Client: The target is a dual specificity protein phosphatase family protein from Haloferacales.

Target sequence: MTPIRDELYVGDIQHAARHENYERAGIDTVLSLAHADPDRPYPESVRVERVPLLDGPQNDLADTRHAVETLRDRLTAGETVFVHCSAGASRSVGVAAAGLALREGTETTVRDALDEIADRHPQSHPHPAIVDHVERAVADLRSE

Starting binder: NISKKDFLKMSEKEQKKFLKEFGKERLKKNKGIEPDEELEKELDEVLDDVIEEAKFVLDFGFEENLFDLIIYHIRKFRASQ

The predicted pose of the binder on its target:
């Protein structure tokens, strides 16, 4: 599980199955972008938000936007959030980058945030279709 | 253990055989129970869609994302019933 900021972590579904990760980082909310469940249930003390996505072009933009909104809202509430997908490389990285971009203000691009995440998270391999959708989601959310 | 390249080189018959066994094994691990006859039938119903859409999945994390694709299509099939 990779710390991106004090309040933001990214990882894979195996990280999500390890209860010590939640306790060590003080995770308030887990945002799952996987269709599969982790091998062990999330801790009872952790808020679970589920927005299942695919690692590819098939997602409805509205679902990707909802994942980004959910992350933004939890971070704005002052929570520490763990965002995971199955491989911890694409969906979680893309959504985390979008959440960071929204927090930094209108001058920060999703690409800037992706570069920051890649520096800390060597697992990072975001799918181009995921990048396209999170860029659109950020643009939509900024226009509200 | 299978790469996207190796999967896409298989014949359609080989892909279906692989996906059936892969799906059953991962569903057993994920739920801790043997897949029943109904789940096996549902898996059979979605194999063509999974094969078609596997080409969009990135090679990195291929097996993990392939399993997500199987779960997505089973849920979609159930919702259509």
């Amino acid at each position: 599980m990779t710390p991106i900021r004090d309040e933001l972590y990214v990882g894979d579904i195996q990280h999500a199955a390890r209860h010590e990760n939640y306790e060590r980082a003080g995770i308030d909310t887990v945002l799952s972008l996987a269709h599969a469940d982790p091998d062990r249930p999330y801790p009872e003390s952790v808020r679970v938000e589920r927005v299942p996505l695919l690692d590819g072009p098939q997602n409805d933009l509205a679902d990707t936007r909802h994942a980004v909104e959910t992350l933004r809202d939890r971070l704005t509430a002052g929570e520490t959030v763990f965002v995971h997908c199955s491989a911890g490389a694409s969906r979680s990285v893309g959504v985390a980058a979008a959440g960071l971009a929204l927090r930094e203000g209108t001058e920060t691009t999703v690409r800037d945030a992706l570069d920051e995440i890649a520096d800390r998270h060597p697992q990072s391999h975001p799918h181009p279709a995921i990048v396209d959708h999170v860029e659109r989601a950020v643009a939509d959310l900024r226009s509200e | 253990n299978i790469s996207k390249k190796d999967f896409l080189k298989m014949s359609e018959k080989e892909q279906k055989k692989f996906l059936k066994e892969f799906g059953k094994e991962r569903l057993k691990k994920n739920k801790g129970i043997e897949p029943d006859e109904e789940l096996e039938k549902e898996l059979d119903e979605v194999l063509d869609d999974v094969i078609e859409e596997a080409k969009f999945v990135l090679d990195f994390g291929f097996e993990e994302n392939l399993f997500d694709l199987i779960i997505y299509h089973i849920r979609k099939f159930r919702a259509s019933q």

Consultant: Every structure and binding outcome discussed here is computed, not measured.

Client: I'd welcome your opinion on whether Lys31→Gln pushes the binder's affinity up or down.

Consultant: Up, by prediction. In the binder's second helix, lysine forms a salt bridge with target Asp37, whereas glutamine only grazes target His35 and Asp37. Binder Ile71 gains packing against target Ala36, which may outweigh the lost bridge. This variant becomes the template, the best design so far, on which further edits are made.

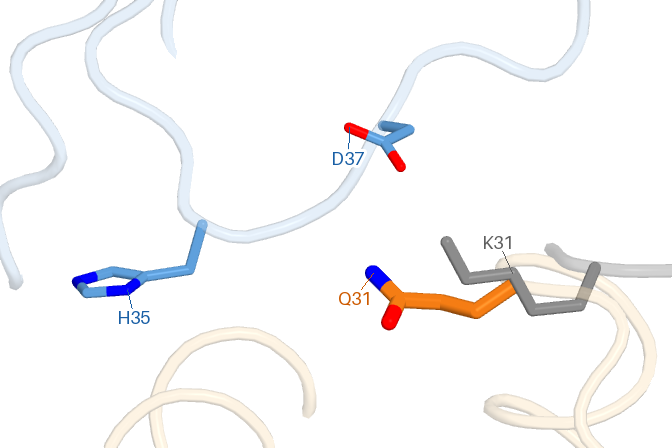
Lys31→Gln beside target His35 and Asp37, with the old side chain gray, the new one orange and target residues blue. Each close-up shows one of several predicted models, with close polar atoms joined by dashes; the description keeps to bonds found in a majority of the models.

Client: Assess whether the Asn65→Thr variant is likely to gain or lose affinity.

Consultant: Likely to lose it, the predictions say. Asparagine, in the binder's fourth helix, hydrogen-bonds to target Asp55 and Arg91. Threonine hardly reaches either, probably because its hydroxyl sits too near the backbone.

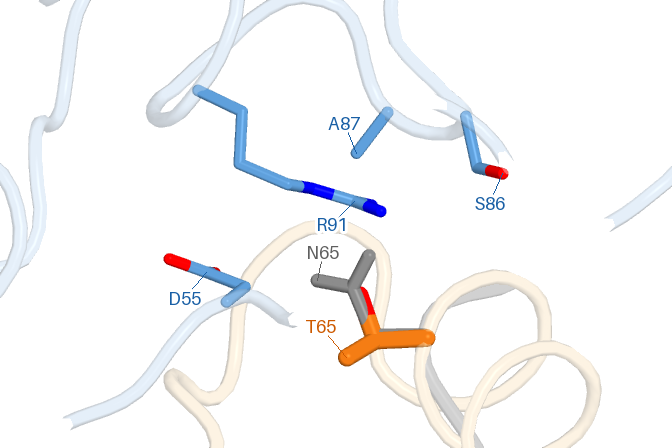
Asn65→Thr with target Asp55, Ser86, Ala87 and Arg91.

Client: Weaker or stronger: the binder with Phe56→Arg/Asp68→His?

Consultant: Much weaker, as modelled, with no reliable bound arrangement. In the template, binder Phe56 rests on target Pro57, while binder Asp68 pairs with target Arg91 and hydrogen-bonds to target Ser86 and the backbone of His35 and Ala36. Histidine probably cannot replace that carboxylate, but either edit could be responsible.

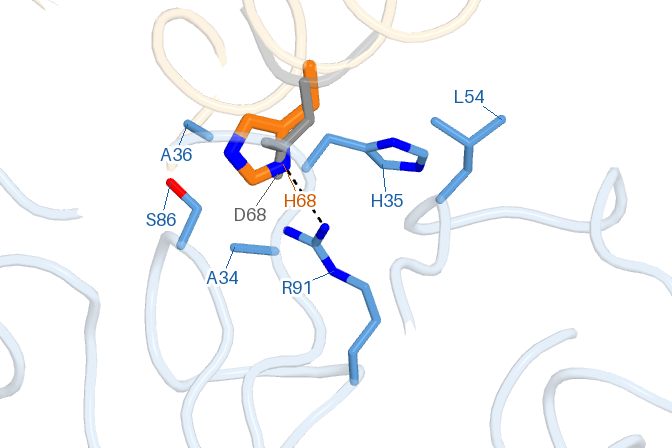
Asp68→His amid target His35, Ala36, Ser86 and Arg91.

Client: What consequence does Leu58→Phe have for binding?

Consultant: Predicted binding weakens. This binder loop leucine lies against target His127; phenylalanine adds packing with target His125 and a backbone hydrogen bond to target Asp55. However, binder Glu53 and Phe56 lose hydrogen bonds to target Gln58 and His127, and binder Phe60 leaves target Gln123. The ring may unsettle its neighbours.

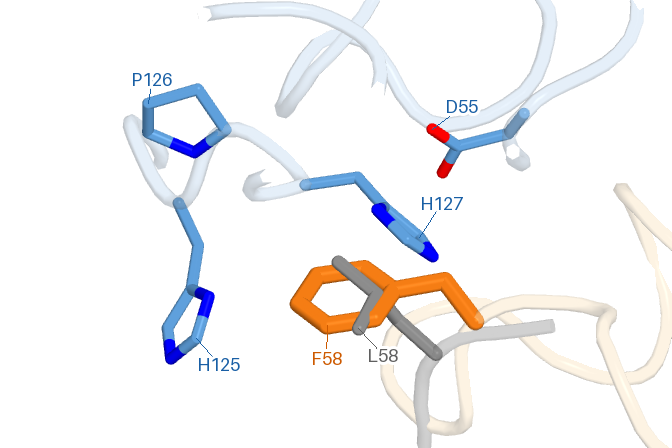
Leu58→Phe near target Asp55, His125 and His127.

Client: Is the Phe60→Trp/Leu69→Gln variant worth pursuing for binding?

Consultant: No, it is expected to bind worse. Tryptophan keeps the binder loop's contacts with target Ala89, Gln123 and His125, and glutamine in the fourth helix still meets target Leu54, so the contacts offer no explanation. A polar amide may suit that leucine poorly, but the edits are not separated.

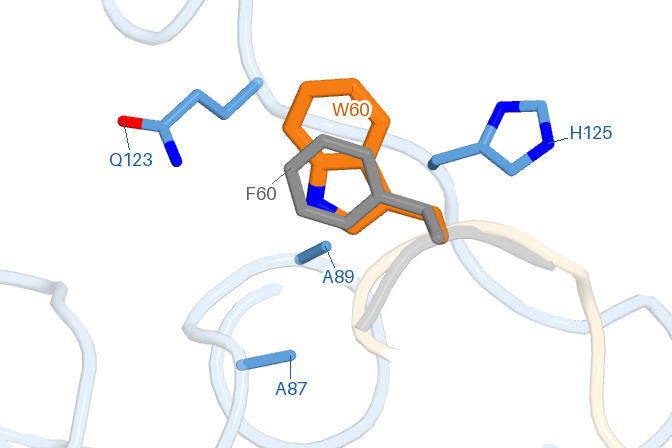
Phe60→Trp with target Ala87, Ala89, Gln123 and His125.

Client: In your opinion, does Asn65→Gln/Tyr72→His push affinity up or down?

Consultant: Up, according to the predictions. Glutamine keeps the hydrogen bonds to target Asp55 and Arg91, and histidine, like tyrosine, lies against target His35 and Leu54. Elsewhere, binder Glu53 gains packing with target Gln58, while binder Val57 settles against target Asp55 and binder Leu58 bonds to its backbone. The loop may be better seated, though neither edit can take sole credit. Both enter the template.

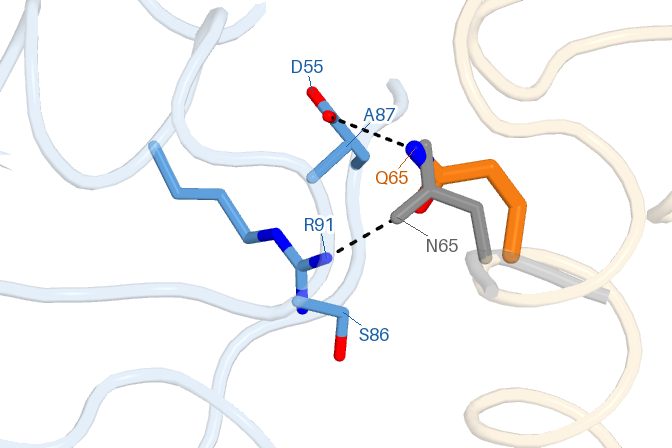
Asn65→Gln with target Asp55, Ser86, Ala87 and Arg91.

Client: Is Glu53→Asp/Gln65→Met likely to gain or lose affinity?

Consultant: Likely to lose a great deal, as computed. Aspartate in the binder's third helix still touches target Gln58 and bonds to it through the binder backbone. Methionine reaches target Asp55 and Arg91 without glutamine's hydrogen bonds, and binder Leu58 loses its backbone bond to that aspartate. A nonpolar side chain beside two charges is a plausible cause, though the other edit may contribute.

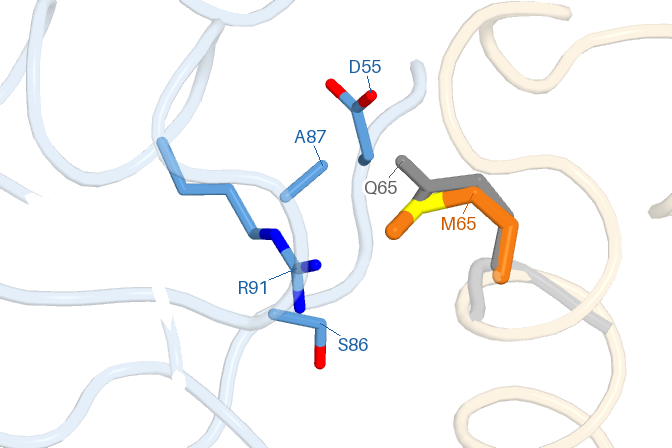
Gln65→Met with target Asp55, Ser86, Ala87 and Arg91.

Client: Weaker or stronger with Asp6→Glu?

Consultant: Neither; predicted binding is about the same. This position in the binder's first helix makes no lasting target contact with either residue, and the charge is conserved. The template keeps aspartate.

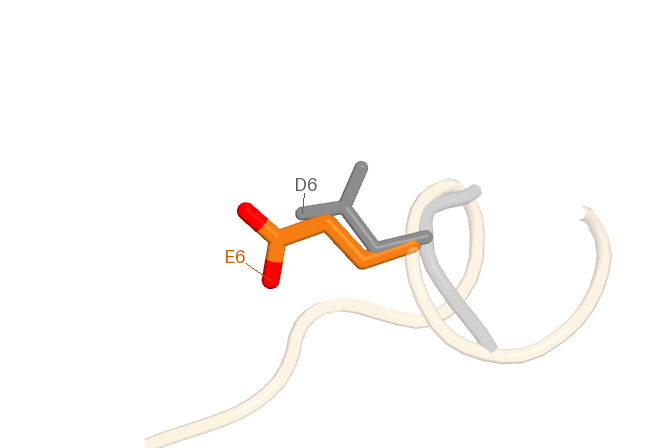
Asp6→Glu, with no target residue close enough to draw.

Client: What does Val57→Leu do to binding?

Consultant: It becomes weaker in the prediction. Valine in the binder loop sits against target Asp55, which leucine only brushes. Binder Gln31 also loses a hydrogen bond it makes to target Asp37 in the current template, and binder Glu53 loses packing with target Gln58. Leucine's shape may fit less well.

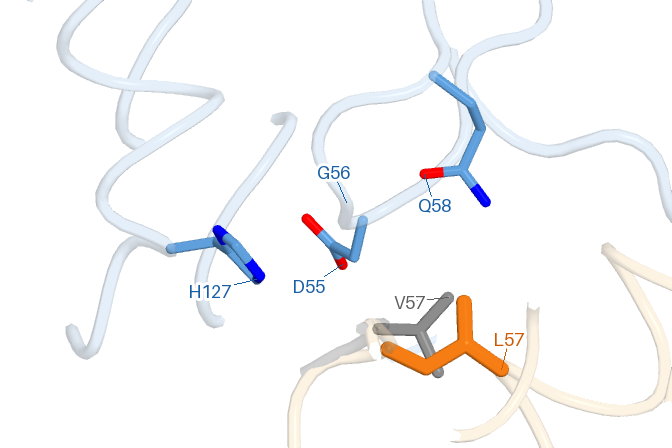
Val57→Leu near target Asp55, Gly56, Gln58 and His127.

Client: Is Asn30→Gln worth pursuing?

Consultant: No, its modelled binding is worse. Both amides hydrogen-bond from the binder's second helix to the backbone of target Asp37, but only asparagine also nestles against target Ala36. The same binder Gln31 and Glu53 contacts disappear as in the previous trial. The extra length seems to spoil a close fit.

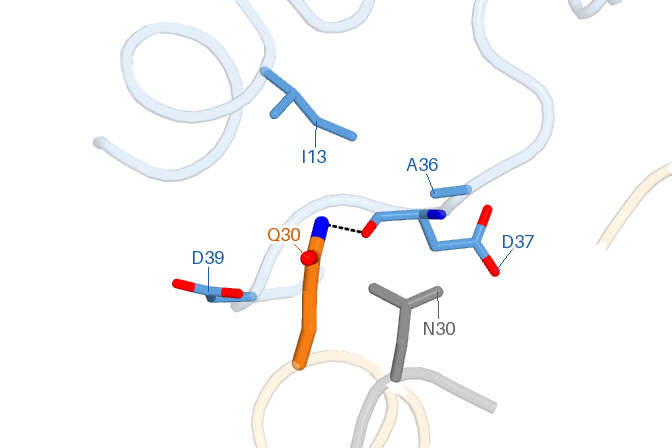
Asn30→Gln near target Ala36, Asp37 and Asp39.

Client: I'd welcome your view on whether Leu58→Phe/Phe67→Ile moves affinity up or down.

Consultant: Far down, by prediction. The new phenylalanine touches target His125 and His127 but gives up leucine's packing and backbone bond with target Asp55. In the fourth helix, isoleucine loses the old ring's contact with target Ala36, and binder Asn30 and Gln31 lose their hydrogen bonds to target Asp37. Leu58→Phe alone is unfavorable on an earlier template, so both edits may contribute.

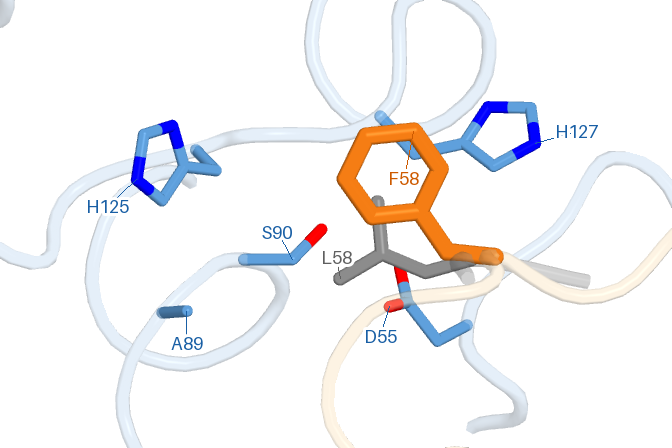
Leu58→Phe with target Asp55, Ala89, Ser90, His125 and His127.

Client: Assess whether Phe56→Tyr is likely to gain or lose affinity.

Consultant: Likely neither; predicted affinity holds. Either ring, at the end of the binder's third helix, rests on target Pro57, while the residue's backbone bonds to target His127. The hydroxyl finds no evident partner, and the template keeps phenylalanine.

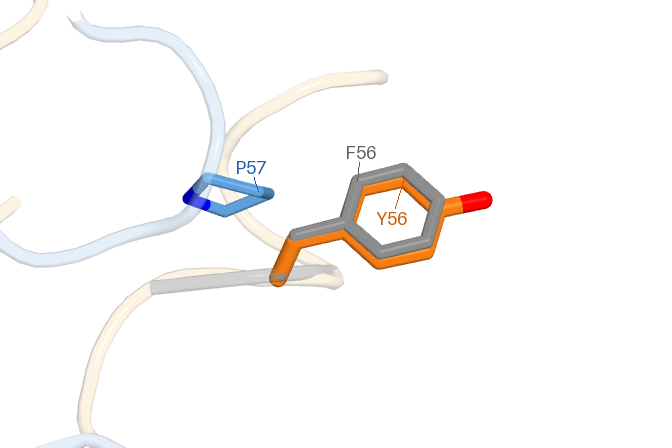
Phe56→Tyr beside target Pro57.

Client: Weaker or stronger: the binder with Glu64→Gly/Ile71→Arg?

Consultant: Far weaker in the predictions, which cannot place it on the target with confidence. In the template, binder Glu64 touches target Ser86, and binder Ile71 covers target His35 and Ala36. Glycine may loosen the fourth helix, and arginine may crowd a snug site with a long, charged side chain. Their effects cannot be separated.

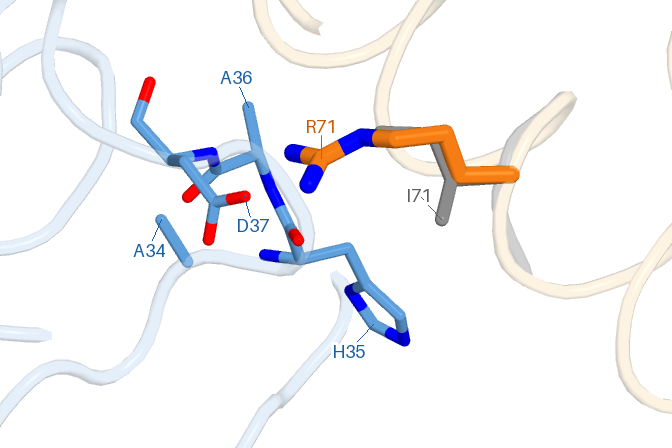
Ile71→Arg, laid onto the template's pose, with target Ala34, His35, Ala36 and Asp37.

Client: What consequence does Val57→Tyr have?

Consultant: Essentially none for predicted binding. Tyrosine trades valine's contact with target Asp55 for packing against target Pro57 and a backbone hydrogen bond to target His127. Binder Phe56 loses those very contacts, so one aromatic residue appears to stand in for another. Valine stays.

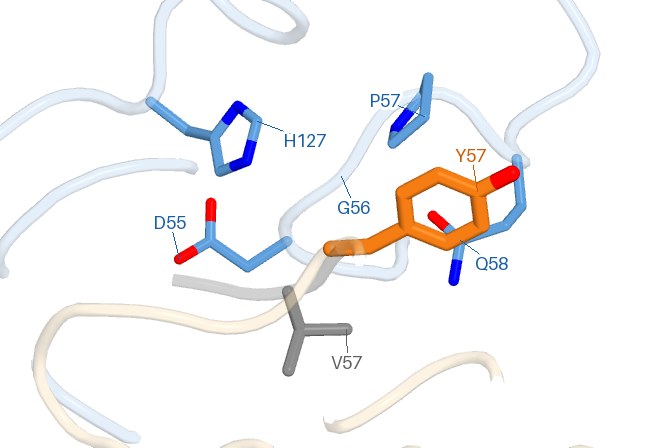
Val57→Tyr near target Asp55, Pro57 and His127.

Client: Is the Leu58→Asn variant worth pursuing?

Consultant: Yes, it is predicted to bind better. Asparagine keeps leucine's packing and backbone bond with target Asp55, and adds hydrogen bonds to that aspartate and to the backbone of target His125. Bridging two target loops plausibly outweighs the lost contact with target His127, along with those of binder Gln31 and Phe60 with target Asp37 and Ala87. The edit joins the template.

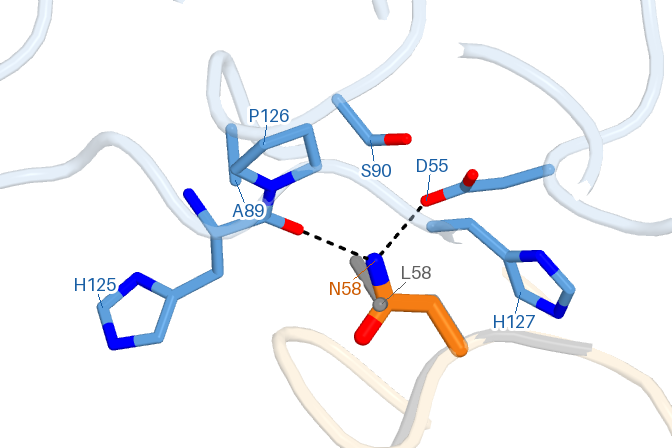
Leu58→Asn with target Asp55, His125 and His127.

Client: Would you say Val57→Phe pushes affinity up or down?

Consultant: Down, as modelled. Phenylalanine still touches target Asp55, but binder Asn58 loses its packing and backbone bond there, and binder Gln65 loses its hydrogen bond to target Arg91. Although the binder's Gln31 and Phe60 contacts return, the ring seems to disturb a more valuable network. The template stays as it is.

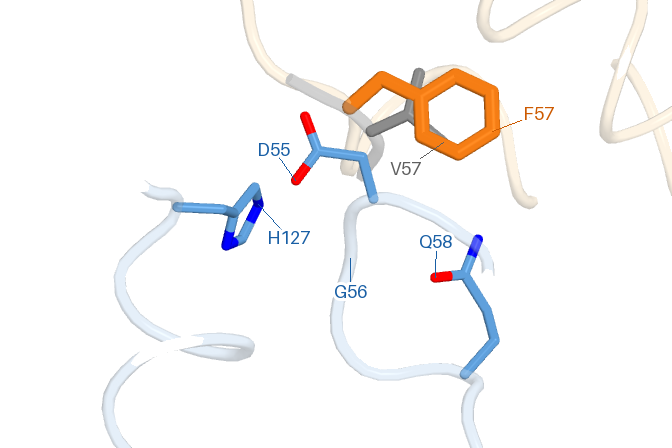
Val57→Phe near target Asp55, Gly56, Gln58 and His127.

Client: Which design is best overall?

Consultant: The one carrying Lys31→Gln/Leu58→Asn/Asn65→Gln/Tyr72→His. It is predicted to bind far better than the starting design, with a confidently modelled interface.

Its sequence: NISKKDFLKMSEKEQKKFLKEFGKERLKKNQGIEPDEELEKELDEVLDDVIEEAKFVNDFGFEEQLFDLIIHHIRKFRASQ

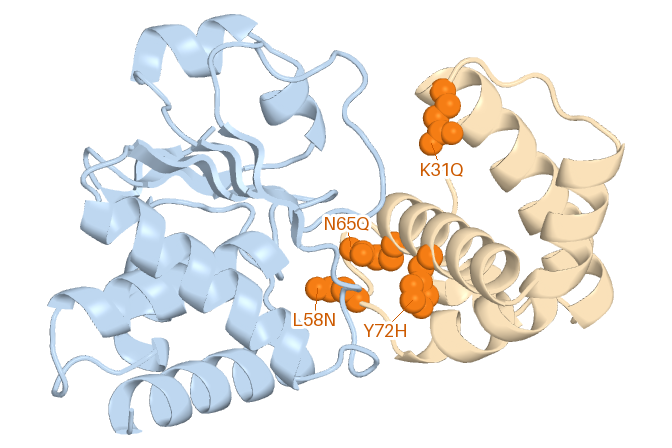
The whole final complex, with the target pale blue, the binder pale orange and side chains that differ from the start as orange spheres.

Client: What does this target want from a binder?

Consultant: The predictions favor a polar network around target Asp55 and Arg91: asparagine at binder position 58, an amide at 65 and aspartate at 68. Glutamine at 65 is favored together with histidine at 72. Near target Asp37, they prefer binder Asn30 and Gln31, even at the cost of a salt bridge.

Around that network, they favor close packing: phenylalanine or tyrosine at binder position 56 over target Pro57, and valine at 57, where tyrosine is tolerated on an earlier template. The best design also keeps binder Glu53, Phe60, Glu64, Phe67, Leu69 and Ile71 against the target's loops, though these, like Asp68, are changed only in paired edits.

In the binder, the predictions argue against threonine at 65, phenylalanine at 58, leucine or phenylalanine at 57, and glutamine at 30. Less certainly, they disfavor methionine at 65, glycine in the fourth helix, and polar or charged replacements at 56, 69 and 71. A side chain that keeps or adds contacts can still lower predicted affinity when its neighbours lose theirs.